Target, the ribonuclease P protein component from Eubacteriales: MNKAYRLRKNREFQYVYRRGKSSATAHMVLIVAKRRDKGIKIGFSISKKIGCAVVRNRIKRQMREAVRVEIPRIKPGHTLIFVARAPITKMNFGGLQKDMVYLMKRTKVWMEEP

Starting nanobody, numbered sequentially along the chain: QVQLQESGGGSVQAGGSLTLSCAASGYTYSIWAIGWFRQAPGKENEGVAAIYLDIPFTTYADSVKGRFTISRDNAKDTVYLRMNSLKPEDTAIYYCASFSASTVGTGKPDYWGQGTQVTVSS

The predicted pose of the binder on its target:
Amino acid sequence: MNKAYRLRKNREFQYVYRRGKSSATAHMVLIVAKRRDKGIKIGFSISKKIGCAVVRNRIKRQMREAVRVEIPRIKPGHTLIFVARAPITKMNFGGLQKDMVYLMKRTKVWMEEP
Amino acid sequence: QVQLQESGGGSVQAGGSLTLSCAASGYTYSIWAIGWFRQAPGKENEGVAAIYLDIPFTTYADSVKGRFTISRDNAKDTVYLRMNSLKPEDTAIYYCASFSASTVGTGKPDYWGQGTQVTVSS
């Protein structure tokens, strides 16, 4: 995933947690907040209860790759945070991507055409 | 479905402390957040504190900040509200309540406990 799309600052995460709208599957939660600009920012929250650093880094890489191919279908002007839930450790890549697309549709940030 | 059971209520003198517990059972993986609410006689129900189970985020009503602490025990599906420096105006029935990801923004919980009385004497 291009680094320009990455949400980095803790303050930005806290803003989305406080103000965002959310939807969930058993494996993850998507939280979405509107931005003032037309950009797209994507962050990942993977708590230490999910696993050790190796496991958490694997999940983060998988989530980044899964969302990368969908970025053209994300409505501009939104910040997205994907929150891992414990069952995510047992998902394959295809299932993870299906959950992400489903949640983007549920939170109304998905575009059928880029 | 989710069941929520409060415990730990009681009577205490002003300046004292109590800790409430909220034990969750049933379909608990659907829970995104657990909150504490209170209702004093003749007043509307108000939110007190909330803890989000999968992100590092808690909220508090202004009236309890610095005095109350919400926490959880991951092993037991139990949320705690530690109440210090209690005042007579904290007297109320305290309820725990649960939210799914879709309802947390609405402020209307999916499930409620039955409530536990807290009484703070002058």

All structures and binding outcomes described here were computed, and none came from an assay.

## Round 1: Position 30

S30→R placed a long, positive side chain in the binder's CDR1, where serine had only grazed the target's R85. Binding under this mutation was predicted to be impaired. The variant had no reliable pose, though repulsion between the new arginine and R85 was a plausible cause. The starting sequence remained the working design.

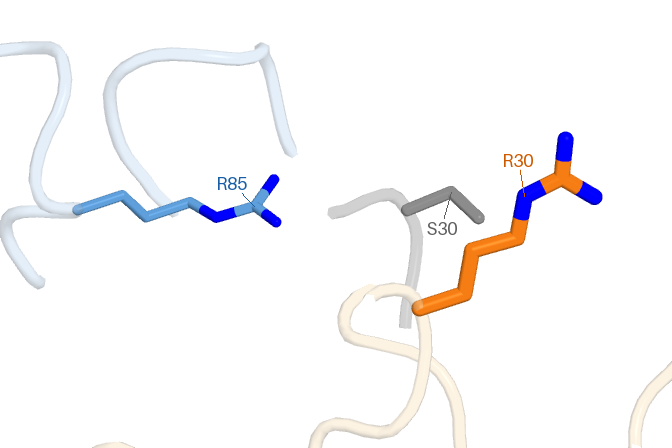
S30→R near the target's R85, with the old side chain in gray, the new one in orange and target residues in blue. In every panel, a dashed line is a polar contact in that particular model; the text follows the consensus of the predictions, so the two can differ.

## Round 2: Positions 53 and 55

L53→I/I55→A altered CDR2, where L53 made a backbone hydrogen bond to the target's K49 and I55 rested against its Y17 and V83. With these mutations, the target was expected to find the nanobody a far looser partner. No dependable complex emerged. Alanine probably left a hydrophobic patch uncovered, although the branched isoleucine at 53 could also have strained the loop. Neither was kept.

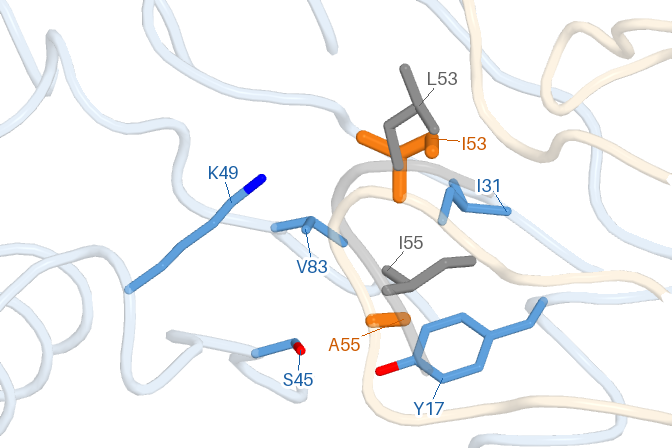
L53→I/I55→A with the target's Y17, I31, S45, K49 and V83.

## Round 3: Positions 101 and 102

A101→Y/S102→T enlarged neighboring residues in CDR3. A101 had touched the target's V29 and hydrogen-bonded through its backbone to S22, which the binder's S102 merely brushed. The variant showed poorer predicted binding and was set aside. Its placement was uncertain. A rigid tyrosine ring may have fitted badly against the target's strands, but the threonine could not be ruled out.

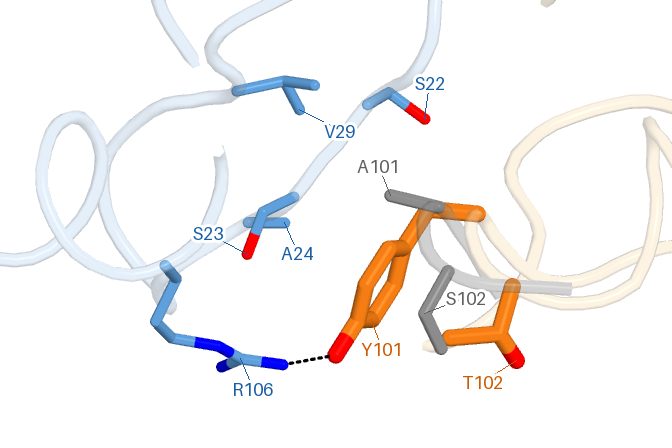
A101→Y/S102→T with the target's S22, S23, A24, V29 and R106.

## Round 4: Positions 101 and 105

A101→L/G105→R replaced the alanine beside the target's S22 and V29, along with a CDR3 glycine that had no lasting contact. Modelled binding was improved, and the variant became the working design.

L101 lay against the target's A24 and V29, while R105 hydrogen-bonded to the backbone of its Y17, R18 and G20. Carbonyls at the end of a helix are good acceptors for arginine, which may explain how a positive residue suited such a basic stretch. Together, the mutations apparently outweighed the loss of the backbone bonds from binder residues 101, 29 and 53, and of the contact between the binder's W32 and the target's I31.

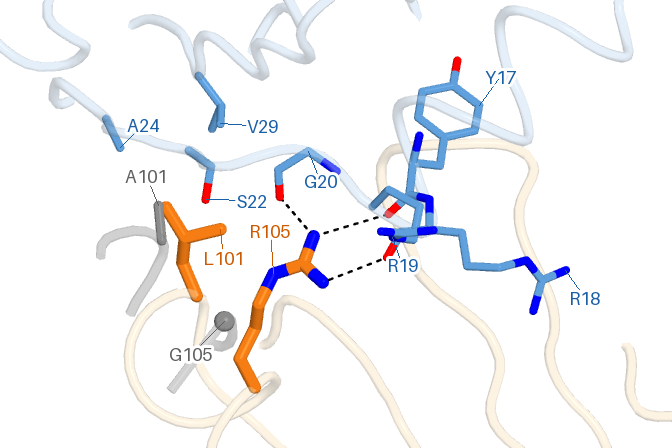
A101→L/G105→R with the target's Y17, R18, R19, G20, S22, A24 and V29.

## Round 5: Positions 29 and 101

Y29→A/L101→I removed a CDR1 ring that now scarcely reached the target's R85 and reshaped the leucine lying on its A24 and V29. The target was predicted to find this nanobody a tighter partner, and both mutations were carried forward. A29 remained marginal to R85, and I101 covered the same residues as leucine, so the contacts did not explain the gain. Isoleucine, which branches closer to the backbone, may have steadied the loop, but the alanine could equally have been responsible.

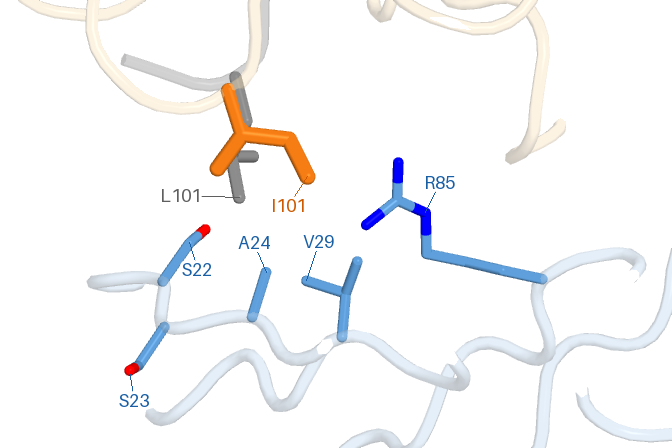
L101→I with the target's S22, S23, A24, V29 and R85.

## Round 6: Positions 56 and 57

P56→D/F57→K put charges in place of nonpolar CDR2 rings. P56 had lain on the target's Y17 and made a backbone hydrogen bond to Q14, while F57 lay against Y17 and R18. The variant showed much poorer computed binding and was discarded.

The nanobody shifted. D56 hydrogen-bonded to the target's S47 and the backbone of K48, and K57 hardly reached Q14. The binder's D54 gained a salt bridge to the target's R85 and W32 regained I31, but I55 left V83. The new contacts seemed a poor exchange for rings that had covered the target's tyrosine.

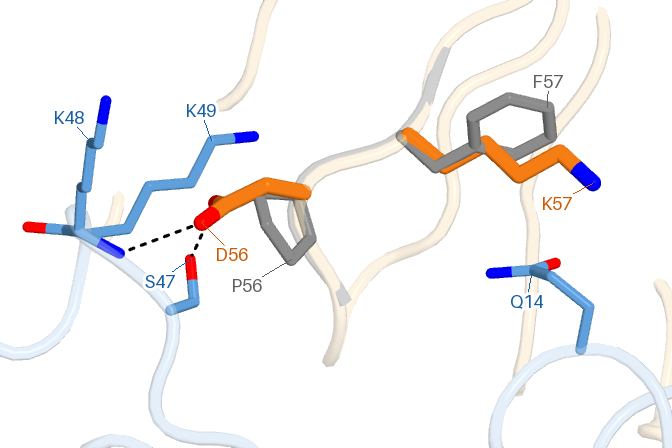
P56→D/F57→K, with the old binder laid onto the new pose, beside the target's Q14, S47, K48 and K49.

## Round 7: Position 54

D54→E lengthened the CDR2 acid that formed a salt bridge with the target's K49. Binding was predicted to be improved, and the mutation joined the working design. Glutamate paired with the target's R85 instead, and the binder's neighboring I55 added a contact with the target's I31. The extra methylene probably let the carboxylate reach arginine's flat guanidinium group, a well-matched partner, while the loop settled more fully onto the hydrophobic strands.

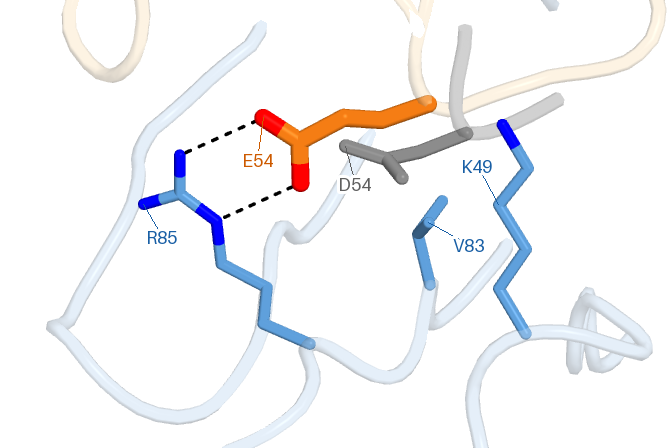
D54→E with the target's K49, V83 and R85.

## Round 8: Positions 99 and 101

F99→L/I101→L changed CDR3, where F99 had no persistent target contact and I101 now sat against the target's S22 and V29. The target was expected to find the result a looser partner, so the working design stood.

L99 stayed off the interface, and L101 touched the target's A24 and V29. The binder's I55 lost the target's I31, and R105 lost both its bond to the R18 backbone and its packing on R19. Either mutation might have altered how CDR3 was held, disturbing contacts some distance away.

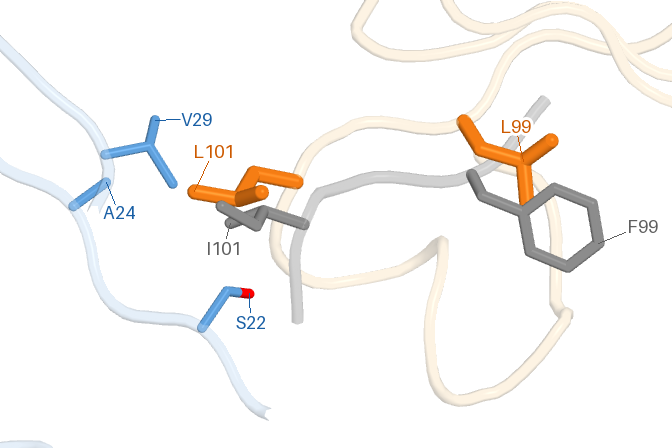
F99→L/I101→L with the target's S22, A24 and V29.

## Round 9: Positions 101 and 105

I101→L/R105→W exchanged the isoleucine on the target's S22 and V29, and the arginine that bonded to the backbone of its R18 and G20 while lying along R19. The variant showed far poorer predicted binding and was dropped.

In a displaced pose, L101 retained only the target's V29, and W105 packed against and hydrogen-bonded to S22. The binder's E54 lost its salt bridge, and I55 lost the target's I31. Tryptophan probably could not reproduce arginine's spread of hydrogen-bond donors, though the leucine may have added to the damage.

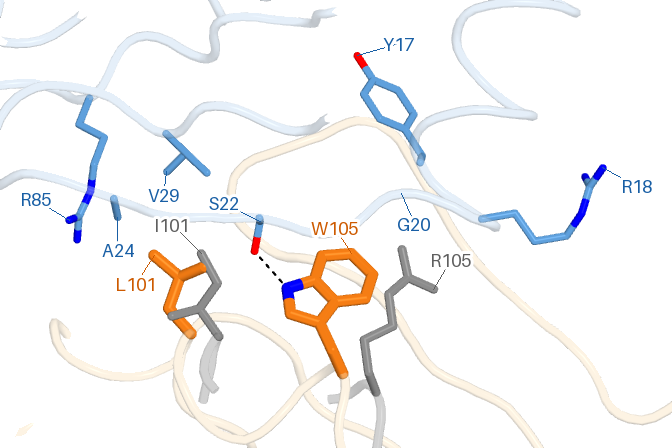
I101→L/R105→W with the target's Y17, R18, G20, S22, A24, V29 and R85.

## Round 10: Positions 100 and 101

S100→L/I101→L placed leucines at a CDR3 serine with no steady target contact and at the isoleucine touching the target's S22 and V29. Computed binding was impaired, and neither mutation was retained. L100 found no partner, L101 kept only the target's V29, and the binder's I55 again parted from I31. That loss had accompanied each return to leucine at 101, suggesting that isoleucine seated the nanobody better, although a second mutation was always present.

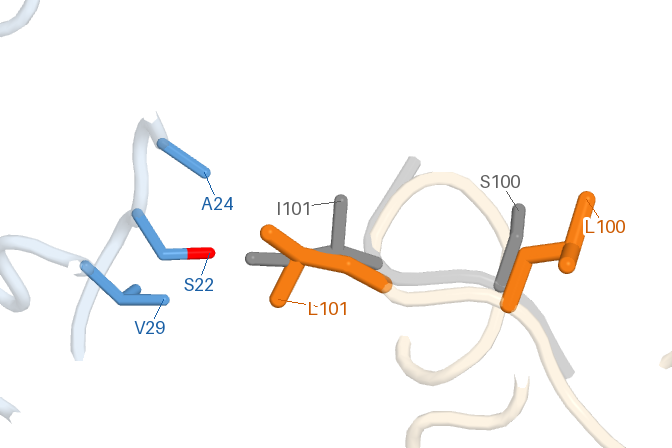
S100→L/I101→L with the target's S22, A24 and V29.

## Round 11: Positions 54 and 105

E54→I/R105→K replaced the glutamate paired with the target's R85 and the arginine bonded to the backbone of its R18 and G20. The target was predicted to find this a much looser partner, and the working design was unchanged. The complex could not be modelled with confidence. Isoleucine cannot form a salt bridge, and lysine keeps arginine's charge without its broad, planar hydrogen-bonding group. Either loss could have mattered.

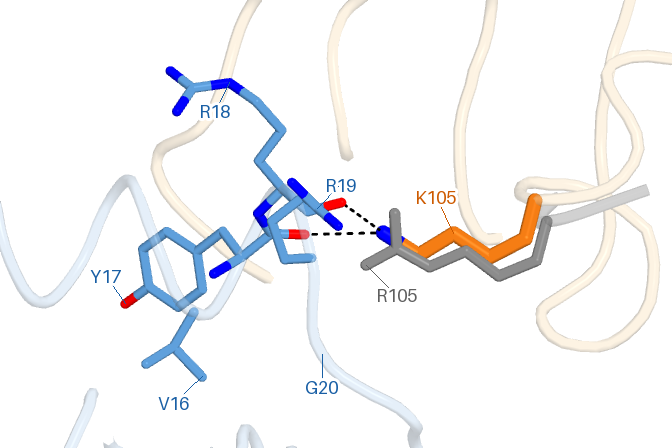
R105→K with the target's V16, Y17, R18, R19 and G20.

## Round 12: Position 100

S100→L was next made alone, at the CDR3 serine that lacked a stable contact with the target. The variant showed poorer modelled binding and was not kept. Leucine made no steady contact either, but the binder's R105 no longer lay along the target's R19. The cost was therefore probably indirect, with added bulk changing the shape of the loop. This mutation might also have accounted for the result of round 10.

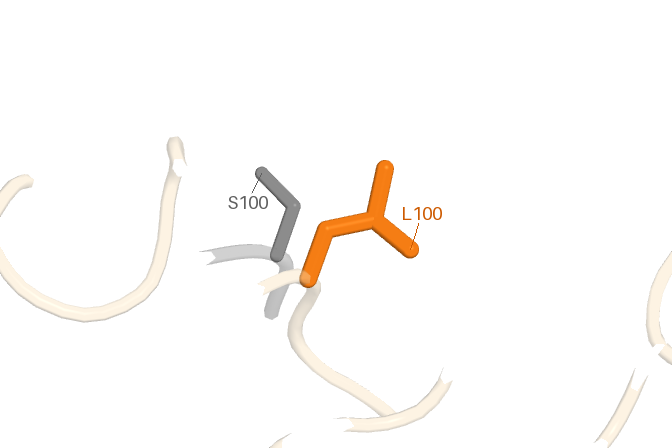
S100→L, with no target residue close enough to be drawn.

## Round 13: Positions 32 and 56

W32→M/P56→S changed the CDR1 tryptophan resting on the target's V29 and the CDR2 proline that lay on Y17 and bonded through its backbone to Q14. Binding was predicted to be severely impaired, and the variant was rejected. It had no trustworthy pose. Both mutations replaced a rigid ring with a more flexible residue, plausibly sacrificing nonpolar surface and loop order, but their effects could not be separated.

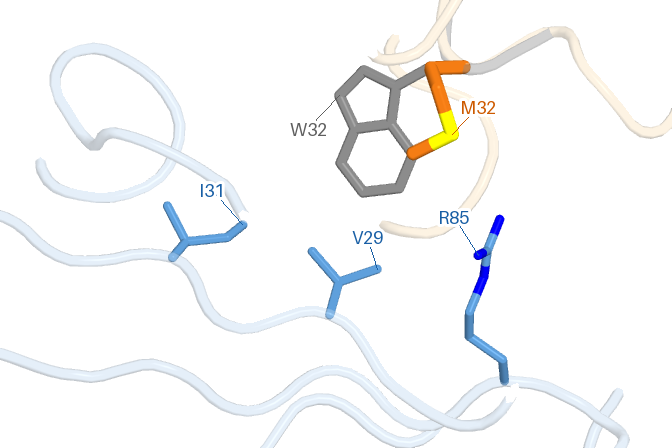
W32→M, with the variant laid onto the earlier design's pose, beside the target's V29, I31 and R85.

## Round 14: Positions 54 and 105

E54→D/R105→G restored the starting residues in place of the glutamate bridging to the target's R85 and the arginine engaging its R18, R19 and G20. The target was expected to find this nanobody a far looser partner, so both reversions were discarded.

The pose moved. D54 returned to the target's K49, G105 made no lasting contact, and the binder's I55 lost the target's I31. Round 7 had already favored glutamate over aspartate, and removing the arginine's hydrogen bonds probably deepened the loss.

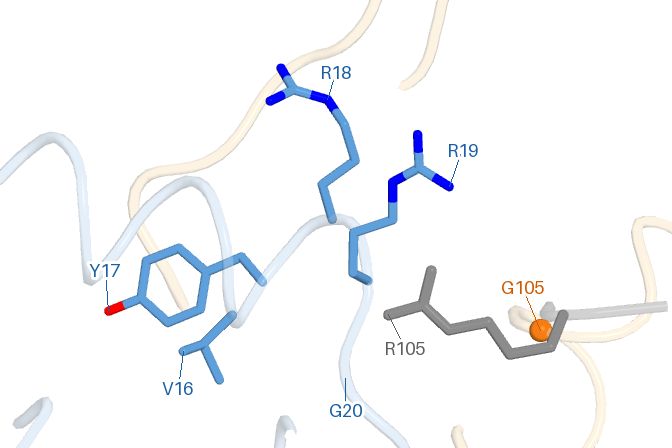
R105→G with the target's V16, Y17, R18, R19 and G20.

## Round 15: Position 57

F57→Y added a hydroxyl to the CDR2 ring lying against the target's Y17 and R18. The variant showed poorer predicted binding, and phenylalanine stayed. Tyrosine touched the same residues, so the contacts offered no clear explanation. Its hydroxyl may have been partly shielded from water without gaining a hydrogen bond in return.

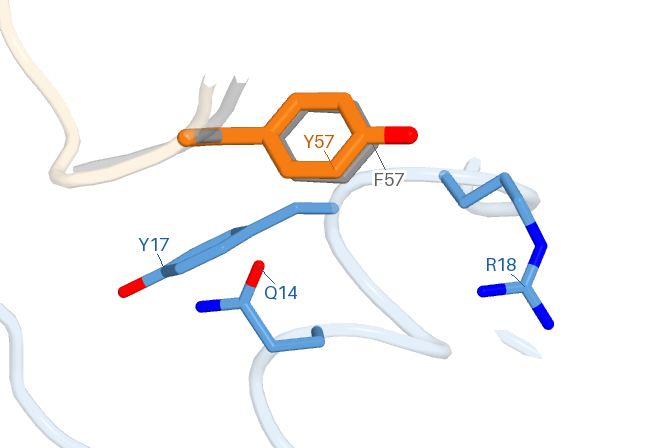
F57→Y with the target's Q14, Y17 and R18.

## Round 16: Position 54

E54→Q swapped the acid paired with the target's R85 for a neutral amide of nearly the same shape. Computed binding was greatly impaired, and glutamate was retained. Q54 still hydrogen-bonded to R85, and the binder's I101 even gained the target's A24. Since reach was preserved and nothing else was mutated, the loss pointed to the negative charge itself as important on this basic surface.

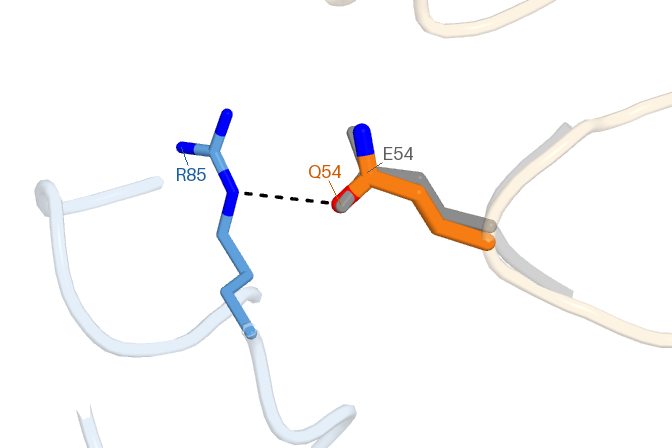
E54→Q beside the target's R85.

## Round 17: Positions 56 and 105

P56→T/R105→A replaced the proline at the target's Q14 and Y17 and shortened the arginine that reached its R18, R19 and G20. The target was predicted to find the variant a much looser partner, and it was set aside. No convincing pose was obtained. Threonine probably relaxed the CDR2 turn, while alanine could offer no side-chain hydrogen bonds to the target's backbone. The share of each remained unknown.

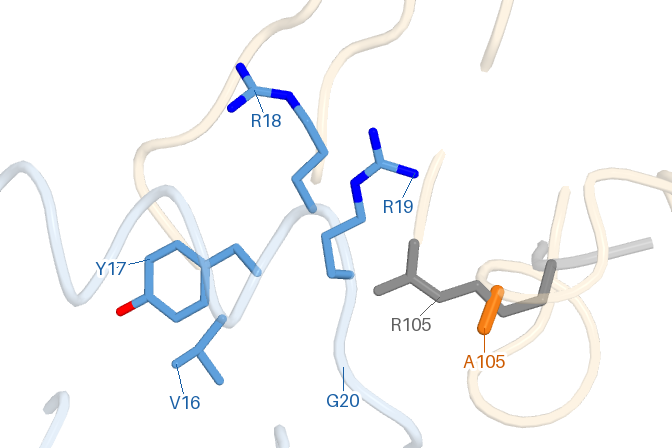
R105→A with the target's V16, Y17, R18, R19 and G20.

## What the target wants from a binder

The best design, reached in round 7, carried Y29→A/D54→E/A101→I/G105→R. It had a confidently modelled interface and was predicted to bind far better than the starting nanobody.

Its sequence: QVQLQESGGGSVQAGGSLTLSCAASGYTASIWAIGWFRQAPGKENEGVAAIYLEIPFTTYADSVKGRFTISRDNAKDTVYLRMNSLKPEDTAIYYCASFSISTVRTGKPDYWGQGTQVTVSS

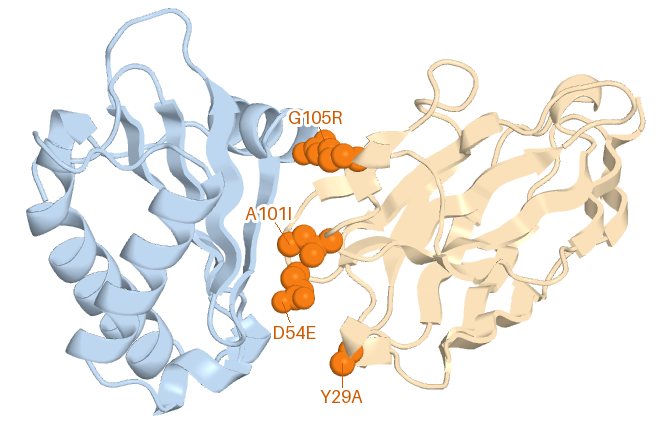
The whole final complex, with the target in pale blue, the binder in pale orange and the side chains that differ from the start as orange spheres.

The predictions favored a nonpolar center flanked by precisely placed charges. In CDR2, I55 covered the target's Y17, I31 and V83, while the rings of P56 and F57 gathered around Y17, with F57 also reaching R18. The binder's W32 and the branched, aliphatic I101 shared the target's V29. In the framework, N74 added a backbone hydrogen bond to the target's K49, although R72 remained near that like charge.

The clearest preference was for glutamate at binder position 54, long enough to reach the target's R85 and charged enough to pair with it. Arginine at 105 appeared to suit the exposed backbone of the target's R18 and G20. Every variant that replaced it fared far worse in the predictions, though always alongside another mutation.

On the binder, the single mutations argued against a shorter or neutral residue at 54, arginine at 30, tyrosine at 57 and leucine at 100. Less directly, the paired mutations argued against shrinking W32 or I55, making 56 and 57 polar or charged, and putting an aromatic ring at 101.